Mutating an antibody Fv against a TonB C-terminal domain-containing protein

The target is a TonB C-terminal domain-containing protein from Pedobacter, and the sequence used may be just one domain of it.

Target sequence: MKLLLTLLCTVICLTGLAQEKPQSDTTVYEFTVVQVMPKFKGGMKKFYEAVNANLQYPKGAKEAGIKGRVFLSFIVELDGRISNIKVDRKLGHGCDEAAIAAVQKTSFTEPAYYKDKPVRMLLNMPVGFGI

The starting Fv: VH: QVQLQQSGPELEKPGASVKISCKASGYDYPFYFMNWVKQSHGKSLEWIGLIAPLFGKISYNQKFRGKATLTVDKSSSTAYMDLLSLTSEDSAVYFCARMTFDYQLMDYWGSGTPVTVSS VL: DIELTQSPAIMSASPGEKVTMTCSASSSSRVSHWYQQKSGTSPKRWIYDTSKLASGVPGRFSGSGSGNSYSLTISSVEAEDDATYYCQQNFDGSRTFGSGTKVEIK

Modelled complex:
């Protein structure tokens, strides 16, 4: 009986007649109210280092002496993946795109928690170029 | 070696303001939160608020909004707390405490700054 | 608005005794951390995430609990354990400390 329900749900999704997404908690929490921060092996410093290791300083920006920070915000999802990367403050000259790409290559191993439940959490991150 | 060096004792009159400091050394300052905690004589600990230097974010215990103002000077790795409109109820020892991101453990504490508000 | 009540407020113990202190939440909550404070000093990290010992904490210490009730146990007290122990929660974004248990070693 459970196998038949599973097959029916799968068939519905495959035919493009997917059911309405179940009503889910879409709330995104600030770090100031979460119980436990998302985890990365070695902590937030290691996360920042991993992003920097993925960072490709655009040749044109470097040659033009463009230095500064791109400010990103993104969501750490319930499975620890990063989504909805937005540029809150641009630097330009290809740096914004490079910063997005660097963050896209990372993920957390565990999500944030609030009241002992996994939650989505907003994180802000400056990404430096030439500094 | 992690060190949190707090400014010395303060003696003030009611209605005055005071600014106390917490200079951090021995770690990568922006990657940890800095908290302030109040301990009245013979009493438990009260969380005042935190500042996250990397993110430029500040969070206050609602009880202390309007009483305490938290700031940081990233270039000197120094956190500050201003206490406003002092009353005798503000007499306490005030600690700064570093907090880890992952478990939010206050893992290193300053020596405390005594503040005494005379009558 | 979660209150943490620690029991007992004060206890005495002789070296070698087992002691247990409790931290009770006013509503369902998770006690995350414990701190040790010796007289005239600042608090120290002691136990985190309910049961994990902070670096340098002797193995005679343990933490446990669930629901509304949490405990710190010292399996065989030593003179250096003379201190006040505070529990702390951050379950709902508040960071409340318990009332404290003062342990006096005779």
């Amino acid at each position: 009986m459970k196998l038949l329900l599973t097959l029916l749900c799968t068939v519905i999704c495959l035919t493009g007649l997917a059911q309405e997404k179940p009503q889910s908690d879409t709330t995104v929490y600030e770090f100031t109210v979460v119980q436990v921060m998302p985890k990365f092996k070695g902590g937030m410093k290691k996360f920042y280092e991993a992003v920097n290791a993925n960072l490709q300083y655009p040749k044109g920006a470097k040659e033009a002496g463009i230095k500064g920070r791109v400010f990103l915000s993104f969501i750490v999802e319930l499975d620890g993946r990063i989504s909805n990367i937005k540029v809150d403050r641009k630097l330009g000259h290809g740096c914004d795109e490079a910063a997005i790409a660097a963050v896209q290559k990372t993920s957390f191993t565990e999500p944030a928690y609030y009241k002992d439940k996994p939650v989505r959490m907003l994180l802000n991150m400056p990404v430096g170029f030439g500094i | 070696q992690v060190q949190l060096q707090q400014s010395g004792p303060e003696l003030e009159k009611p209605g005055a303001s005071v600014k106390i400091s917490c200079k951090a050394s021995g770690y990568d300052y922006p990657f940890y939160f800095m908290n302030w905690v109040k301990q009245s004589h013979g009493k438990s600990l009260e969380w005042i608020g935190l500042i996250a230097p990397l993110f430029g974010k500040i969070s206050y215990n609602q009880k202390f909004r309007g009483k305490a103002t938290l700031t940081v000077d990233k270039s000197s790795s120094t956190a500050y707390m201003d206490l406003l409109s002092l009353t005798s109820e503000d007499s306490a020892v005030y600690f700064c405490a570093r907090m880890t991101f992952d478990y939010q453990l206050m893992d290193y504490w300053g020596s405390g700054t005594p503040v005494t508000v005379s009558s | 608005d979660i209150e943490l009540t620690q029991s007992p407020a004060i206890m005495s113990a002789s070296p070698g005794e087992k002691v247990t202190m409790t931290c009770s939440a006013s509503s369902s909550s998770r006690v995350s951390h414990w701190y040790q404070q010796k007289s005239g000093t600042s608090p120290k990290r002691w136990i985190y995430d309910t049961s994990k010992l902070a670096s340098g904490v002797p193995g005679r210490f343990s933490g446990s609990g669930s629901g509304n009730s949490y405990s710190l146990t010292i399996s065989s007290v030593e003179a250096e354990d003379d201190a006040t122990y505070y529990c702390q929660q951050n379950f709902d974004g508040s960071r409340t400390f318990g009332s404290g248990t003062k342990v006096e070693i005779k």

Numbering runs sequentially along each chain. The site takes in target residues E30 to K39, a helix bearing M44, K45 and Y48, a loop from Y113 to D116, and a strand from L123 to P126. Every structure and outcome here is computed, and none comes from an assay.

At the start, VH gathers F33, A52, F55 and K57 around target F31 and sets F101 against target M37 and M44. VL meets target Q35, K115 and D116. Each candidate is made from the working design and compared with it.

The first candidate changes L to A at VH position 54, in CDR-H2, which the prediction says makes the binder better at holding the target. The leucine rests on target P126, whereas alanine has no stable contact. VH F31 takes over P126, VH L50 reaches target T32 and VH F101 reaches target F31, although the salt bridge from VH D28 to target K45 is lost. The smaller residue may let its neighbours settle differently. This becomes the working design.

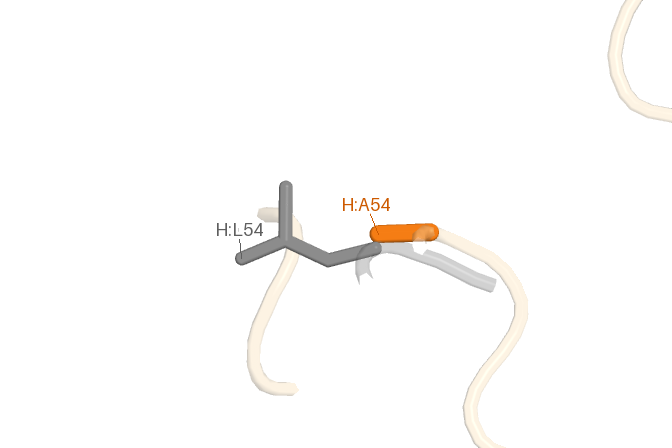
L to A at VH position 54, with the old binder overlaid on the new pose, the old side chain gray and the new one orange; target residues, blue in the close-ups, are too distant to appear here. These views use one predicted model apiece and draw its polar contacts as dashes; the text counts only contacts that most of the models share.

Changing Y to M at VH position 29 and F to D at VH position 33, both in CDR-H1, is predicted to impair binding. Methionine gives up the tyrosine's contact with target Y48. Aspartate only grazes target F31, where phenylalanine lies against both F31 and T32. A charge seems a poor partner for that aromatic ring, but either mutation could be responsible. Neither is kept.

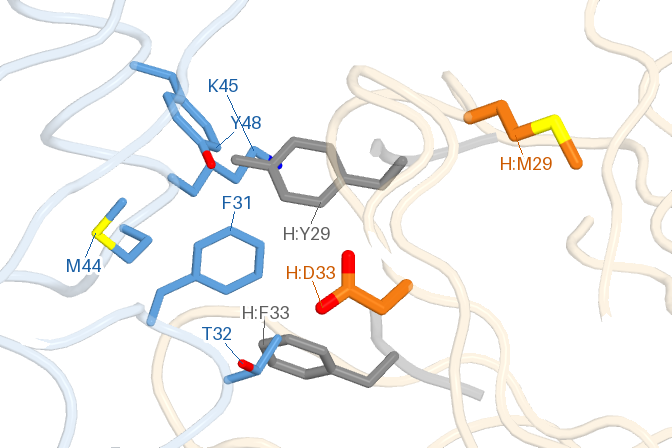
Y to M at VH position 29 and F to D at VH position 33, with target F31, T32, M44, K45 and Y48.

Introducing D to A at VH position 102 and S to D at VL position 28 sharply lowers the predicted affinity. VH D102, in CDR-H3, sits against target G43 and M44 and hydrogen-bonds to the M44 backbone, and alanine does none of this. The VL serine only brushes target Q35 and D116, and its replacement makes no lasting contact, perhaps repelled by D116. Both are dropped.

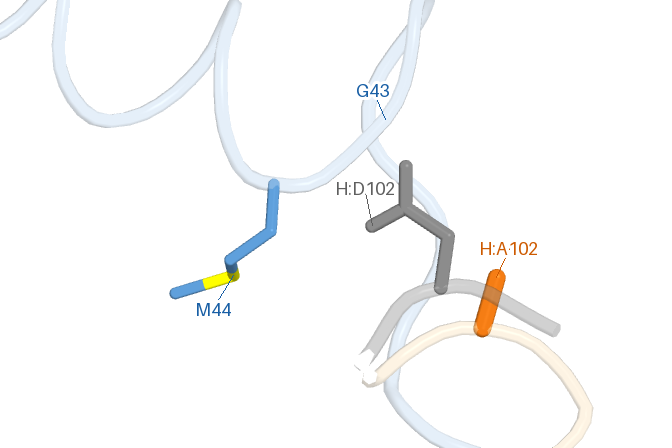
D to A at VH position 102, with target G43 and M44.

According to the prediction, Y to M at VH position 29 on its own leaves the binder worse at holding the target. The contact with target Y48 again disappears, and VH F101 comes away from target F31, M37 and L123. This mutation is thus enough to do harm, which leaves the earlier cost of aspartate at VH position 33 uncertain. The tyrosine stays.

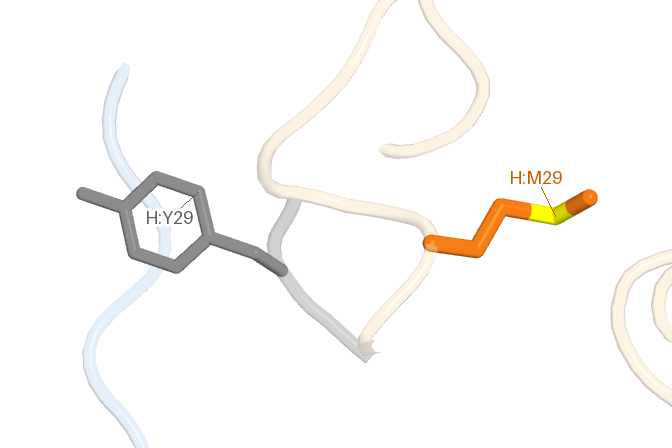
Y to M at VH position 29, with the old binder overlaid on the new pose and no target residue near enough to draw.

Combining L to T at VH position 50 with D to F at VH position 102 is expected to impair binding severely. Threonine loses the leucine's contact with target T32. Phenylalanine finds hydrophobic partners in target M44, F47 and F108, but its ring cannot hydrogen-bond to the M44 backbone. The added packing apparently fails to cover the losses, and the pair is set aside.

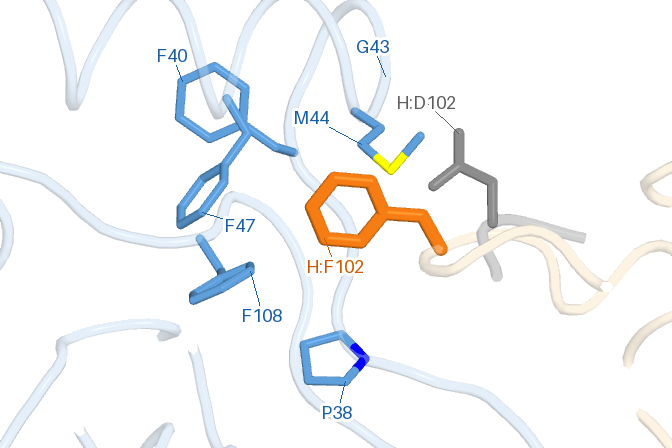
D to F at VH position 102, with target P38, F40, G43, M44, F47 and F108.

Introducing R to H at VL position 30 and D to E at VL position 92 lowers the predicted affinity. The CDR-L1 arginine spans target Q35, V36, Y113 and D116, forming a salt bridge with D116. The shorter histidine keeps only Q35 and D116, with a hydrogen bond replacing the bridge. Glutamate gains a salt bridge to target K115 but loses the aspartate's packing on Y114 and K115. Reduced coverage may explain the result, and neither mutation is retained.

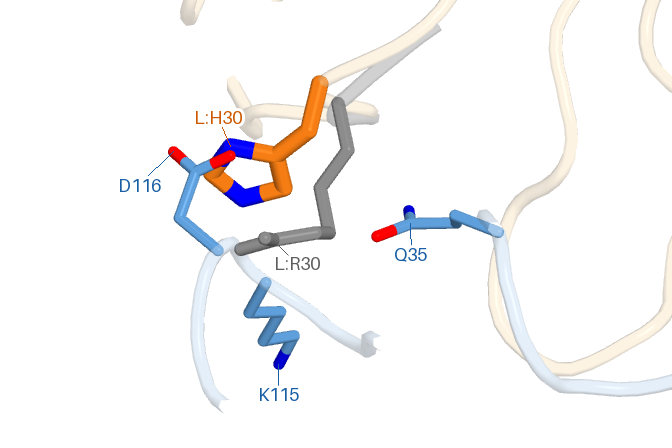
R to H at VL position 30, with the old binder overlaid on the new pose and target Q35, K115 and D116.

In the prediction, D to G at VH position 102 makes the binder worse at holding the target. Glycine merely skims target M37, abandoning G43 and M44. All three replacements here lose the hydrogen bond to the M44 backbone, and this single mutation is the clearest hint that the bond matters. The aspartate remains.

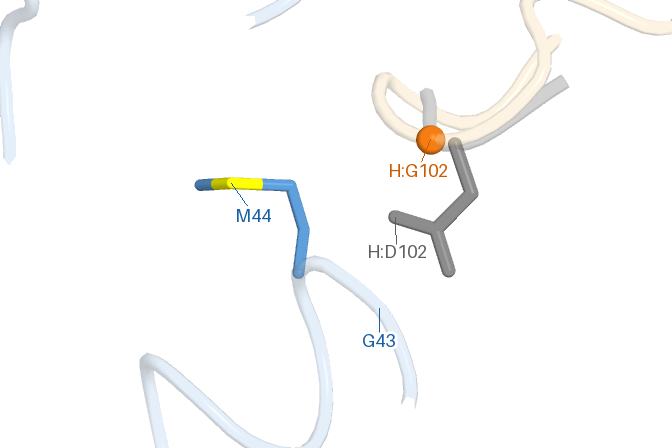
D to G at VH position 102, with target G43 and M44.

Changing N to T at VL position 90 and R to T at VL position 95, both in CDR-L3, is predicted to weaken binding a great deal. The asparagine packs against target Q35 and hydrogen-bonds to the backbone of V34 and Q35, while threonine hardly reaches either. Position 95 loses its faint contact with target T32 and V34. The larger contact loss is at position 90, though the two effects cannot be separated. The candidate is discarded.

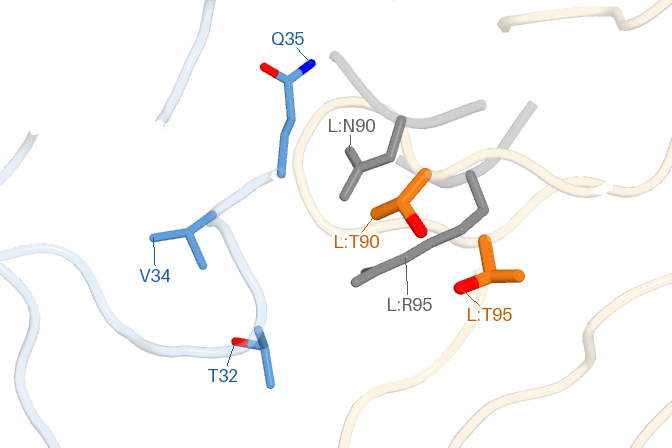
N to T at VL position 90 and R to T at VL position 95, with target T32, V34 and Q35.

Introducing Y to F at VH position 29 and N to L at VL position 90 greatly lowers the predicted affinity. Although it is aromatic, phenylalanine does not hold the contact with target Y48. Leucine keeps the packing on target Q35 and the bond made through its own backbone, but lacks the asparagine's side-chain hydrogen bonds. Either change could account for the drop, and neither goes forward.

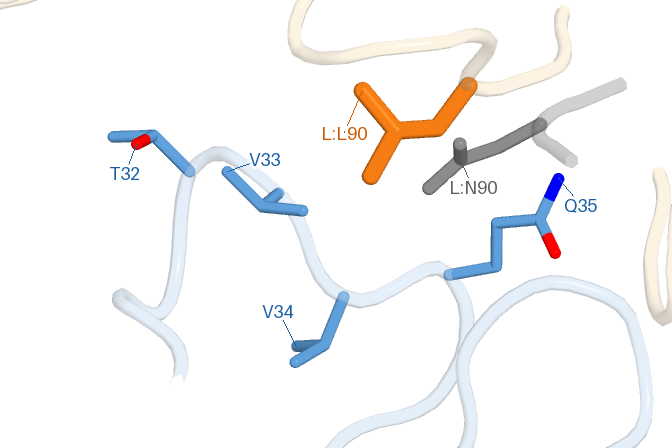
N to L at VL position 90, with target T32, V33, V34 and Q35.

According to the prediction, Y to F at VH position 29 together with F to P at VL position 91 makes the binder much worse at holding the target. The contact with target Y48 is lost once more. VL F91 lies against target K115 and shares a backbone hydrogen bond with it. Proline, which has no amide hydrogen and restricts the loop, loses that bond and only brushes Q35 and K115. The working design is unchanged.

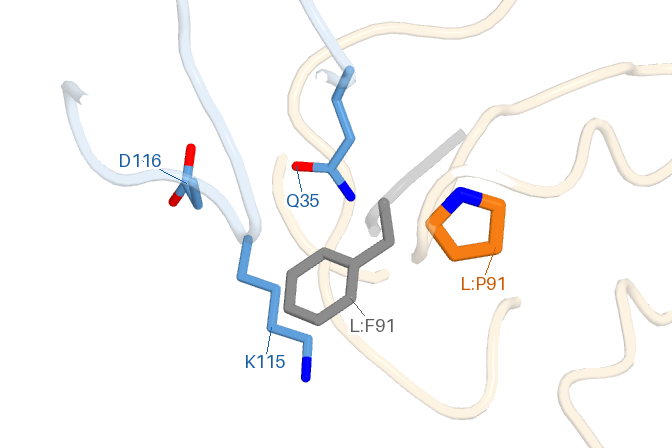
F to P at VL position 91, with target Q35, K115 and D116.

Pairing V to F at VL position 31 with N to I at VL position 90 is predicted to improve binding. The valine has no regular contact, whereas phenylalanine reaches target Q35. Isoleucine keeps the same contacts with Q35 as leucine does, so the asparagine's side-chain bonds appear dispensable in this setting. VH Y29 and P30 also gain contacts with target K45 and Y48, respectively. Enclosing Q35 may help, but neither mutation can be credited alone. Both enter the working design.

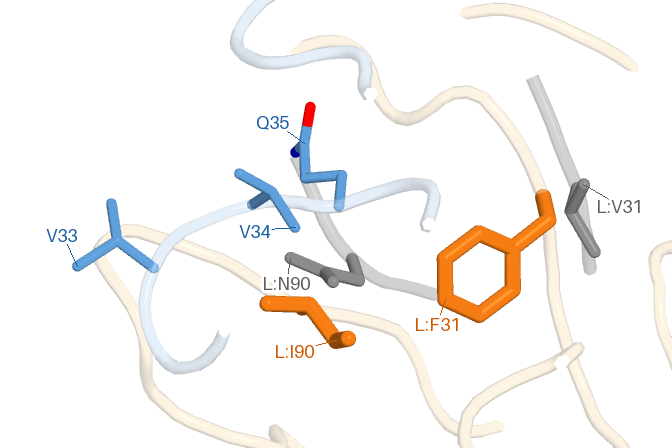
V to F at VL position 31 and N to I at VL position 90, with target V33, V34 and Q35.

Introducing Q to L at VH position 104 and M to F at VH position 106, both in CDR-H3, raises the predicted affinity. Leucine gives up the glutamine's hydrogen bonds to the backbone of target V34 and Q35 but stays against M37, a natural partner for a nonpolar side chain. Position 106 has no stable target contact before or after. The contacts do not readily explain the gain. Both mutations are carried forward.

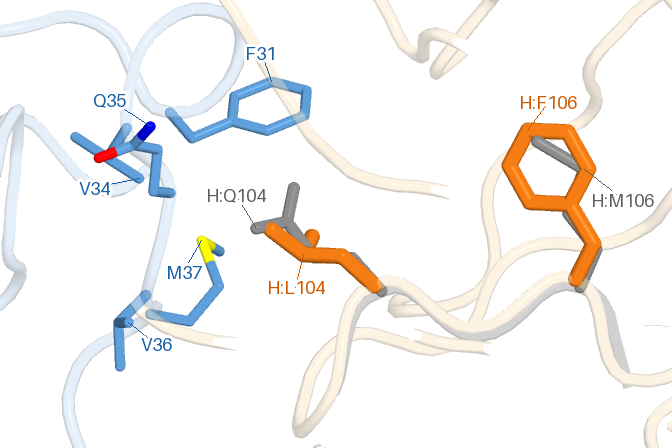
Q to L at VH position 104 and M to F at VH position 106, with target F31, V34, Q35, V36 and M37.

By the prediction, R to K at VL position 30 leaves the binder about as good at holding the target. Lysine loses target Y113 but still meets V36 and D116, suggesting that either long, positive side chain will serve. The working design keeps arginine.

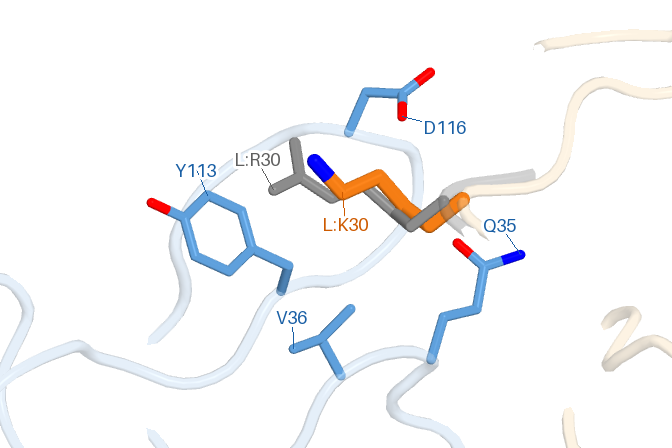
R to K at VL position 30, with target Q35, V36, Y113 and D116.

Changing F to Y at VL position 31 and R to H at VL position 95 is expected to make little difference to binding. Tyrosine stays on target Q35, adds a hydrogen bond to its backbone and touches V36. Histidine loses the arginine's bond to the target T32 backbone, and VL I90 no longer packs against Q35. Gains and losses may cancel, and neither mutation is adopted.

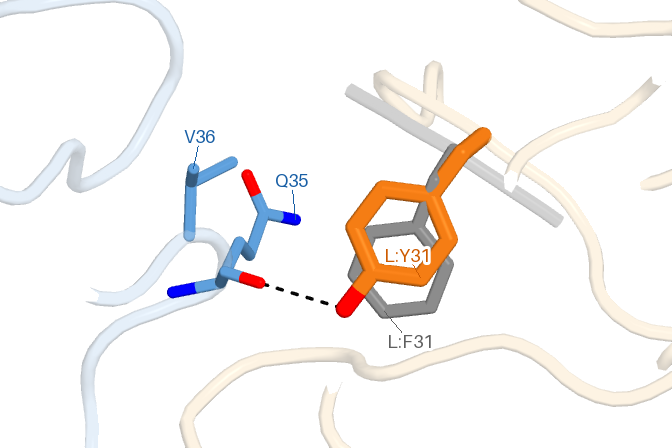
F to Y at VL position 31, with target Q35 and V36.

The best design overall carries VH A54, L104 and F106 with VL F31 and I90, and is predicted to bind far better than the start, with a confidently modelled interface.

Final sequence: VH: QVQLQQSGPELEKPGASVKISCKASGYDYPFYFMNWVKQSHGKSLEWIGLIAPAFGKISYNQKFRGKATLTVDKSSSTAYMDLLSLTSEDSAVYFCARMTFDYLLFDYWGSGTPVTVSS VL: DIELTQSPAIMSASPGEKVTMTCSASSSSRFSHWYQQKSGTSPKRWIYDTSKLASGVPGRFSGSGSGNSYSLTISSVEAEDDATYYCQQIFDGSRTFGSGTKVEIK

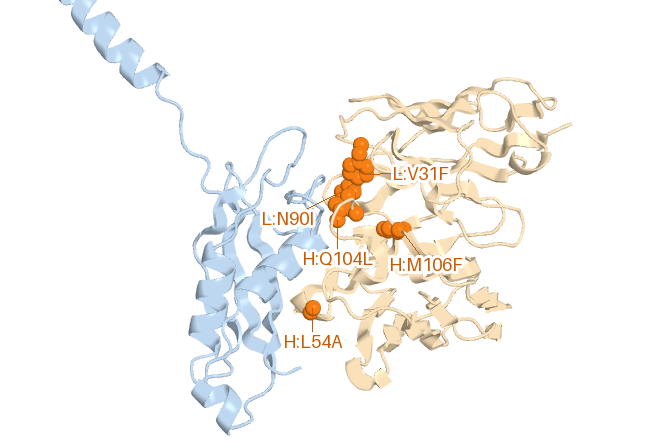
The final complex, with the target pale blue, the binder pale orange and the side chains that differ from the start as orange spheres.

On the VH side, the predictions favor tyrosine at position 29 against target K45 and Y48, and aspartate at position 102 bonded to the target M44 backbone. The best design keeps aromatic residues at VH positions 33 and 55 around target F31, with VH F101 and a nonpolar residue at 104 on target M37. A small residue suits VH position 54. On the VL side, the predictions favor an aromatic at 31 together with isoleucine at 90 around target Q35, and arginine or lysine at 30 facing target D116.

They argue against methionine at VH position 29 and glycine at VH position 102. Other replacements at those positions, aspartate at VH position 33 and proline at VL position 91 also look risky, though each is seen only alongside a second mutation.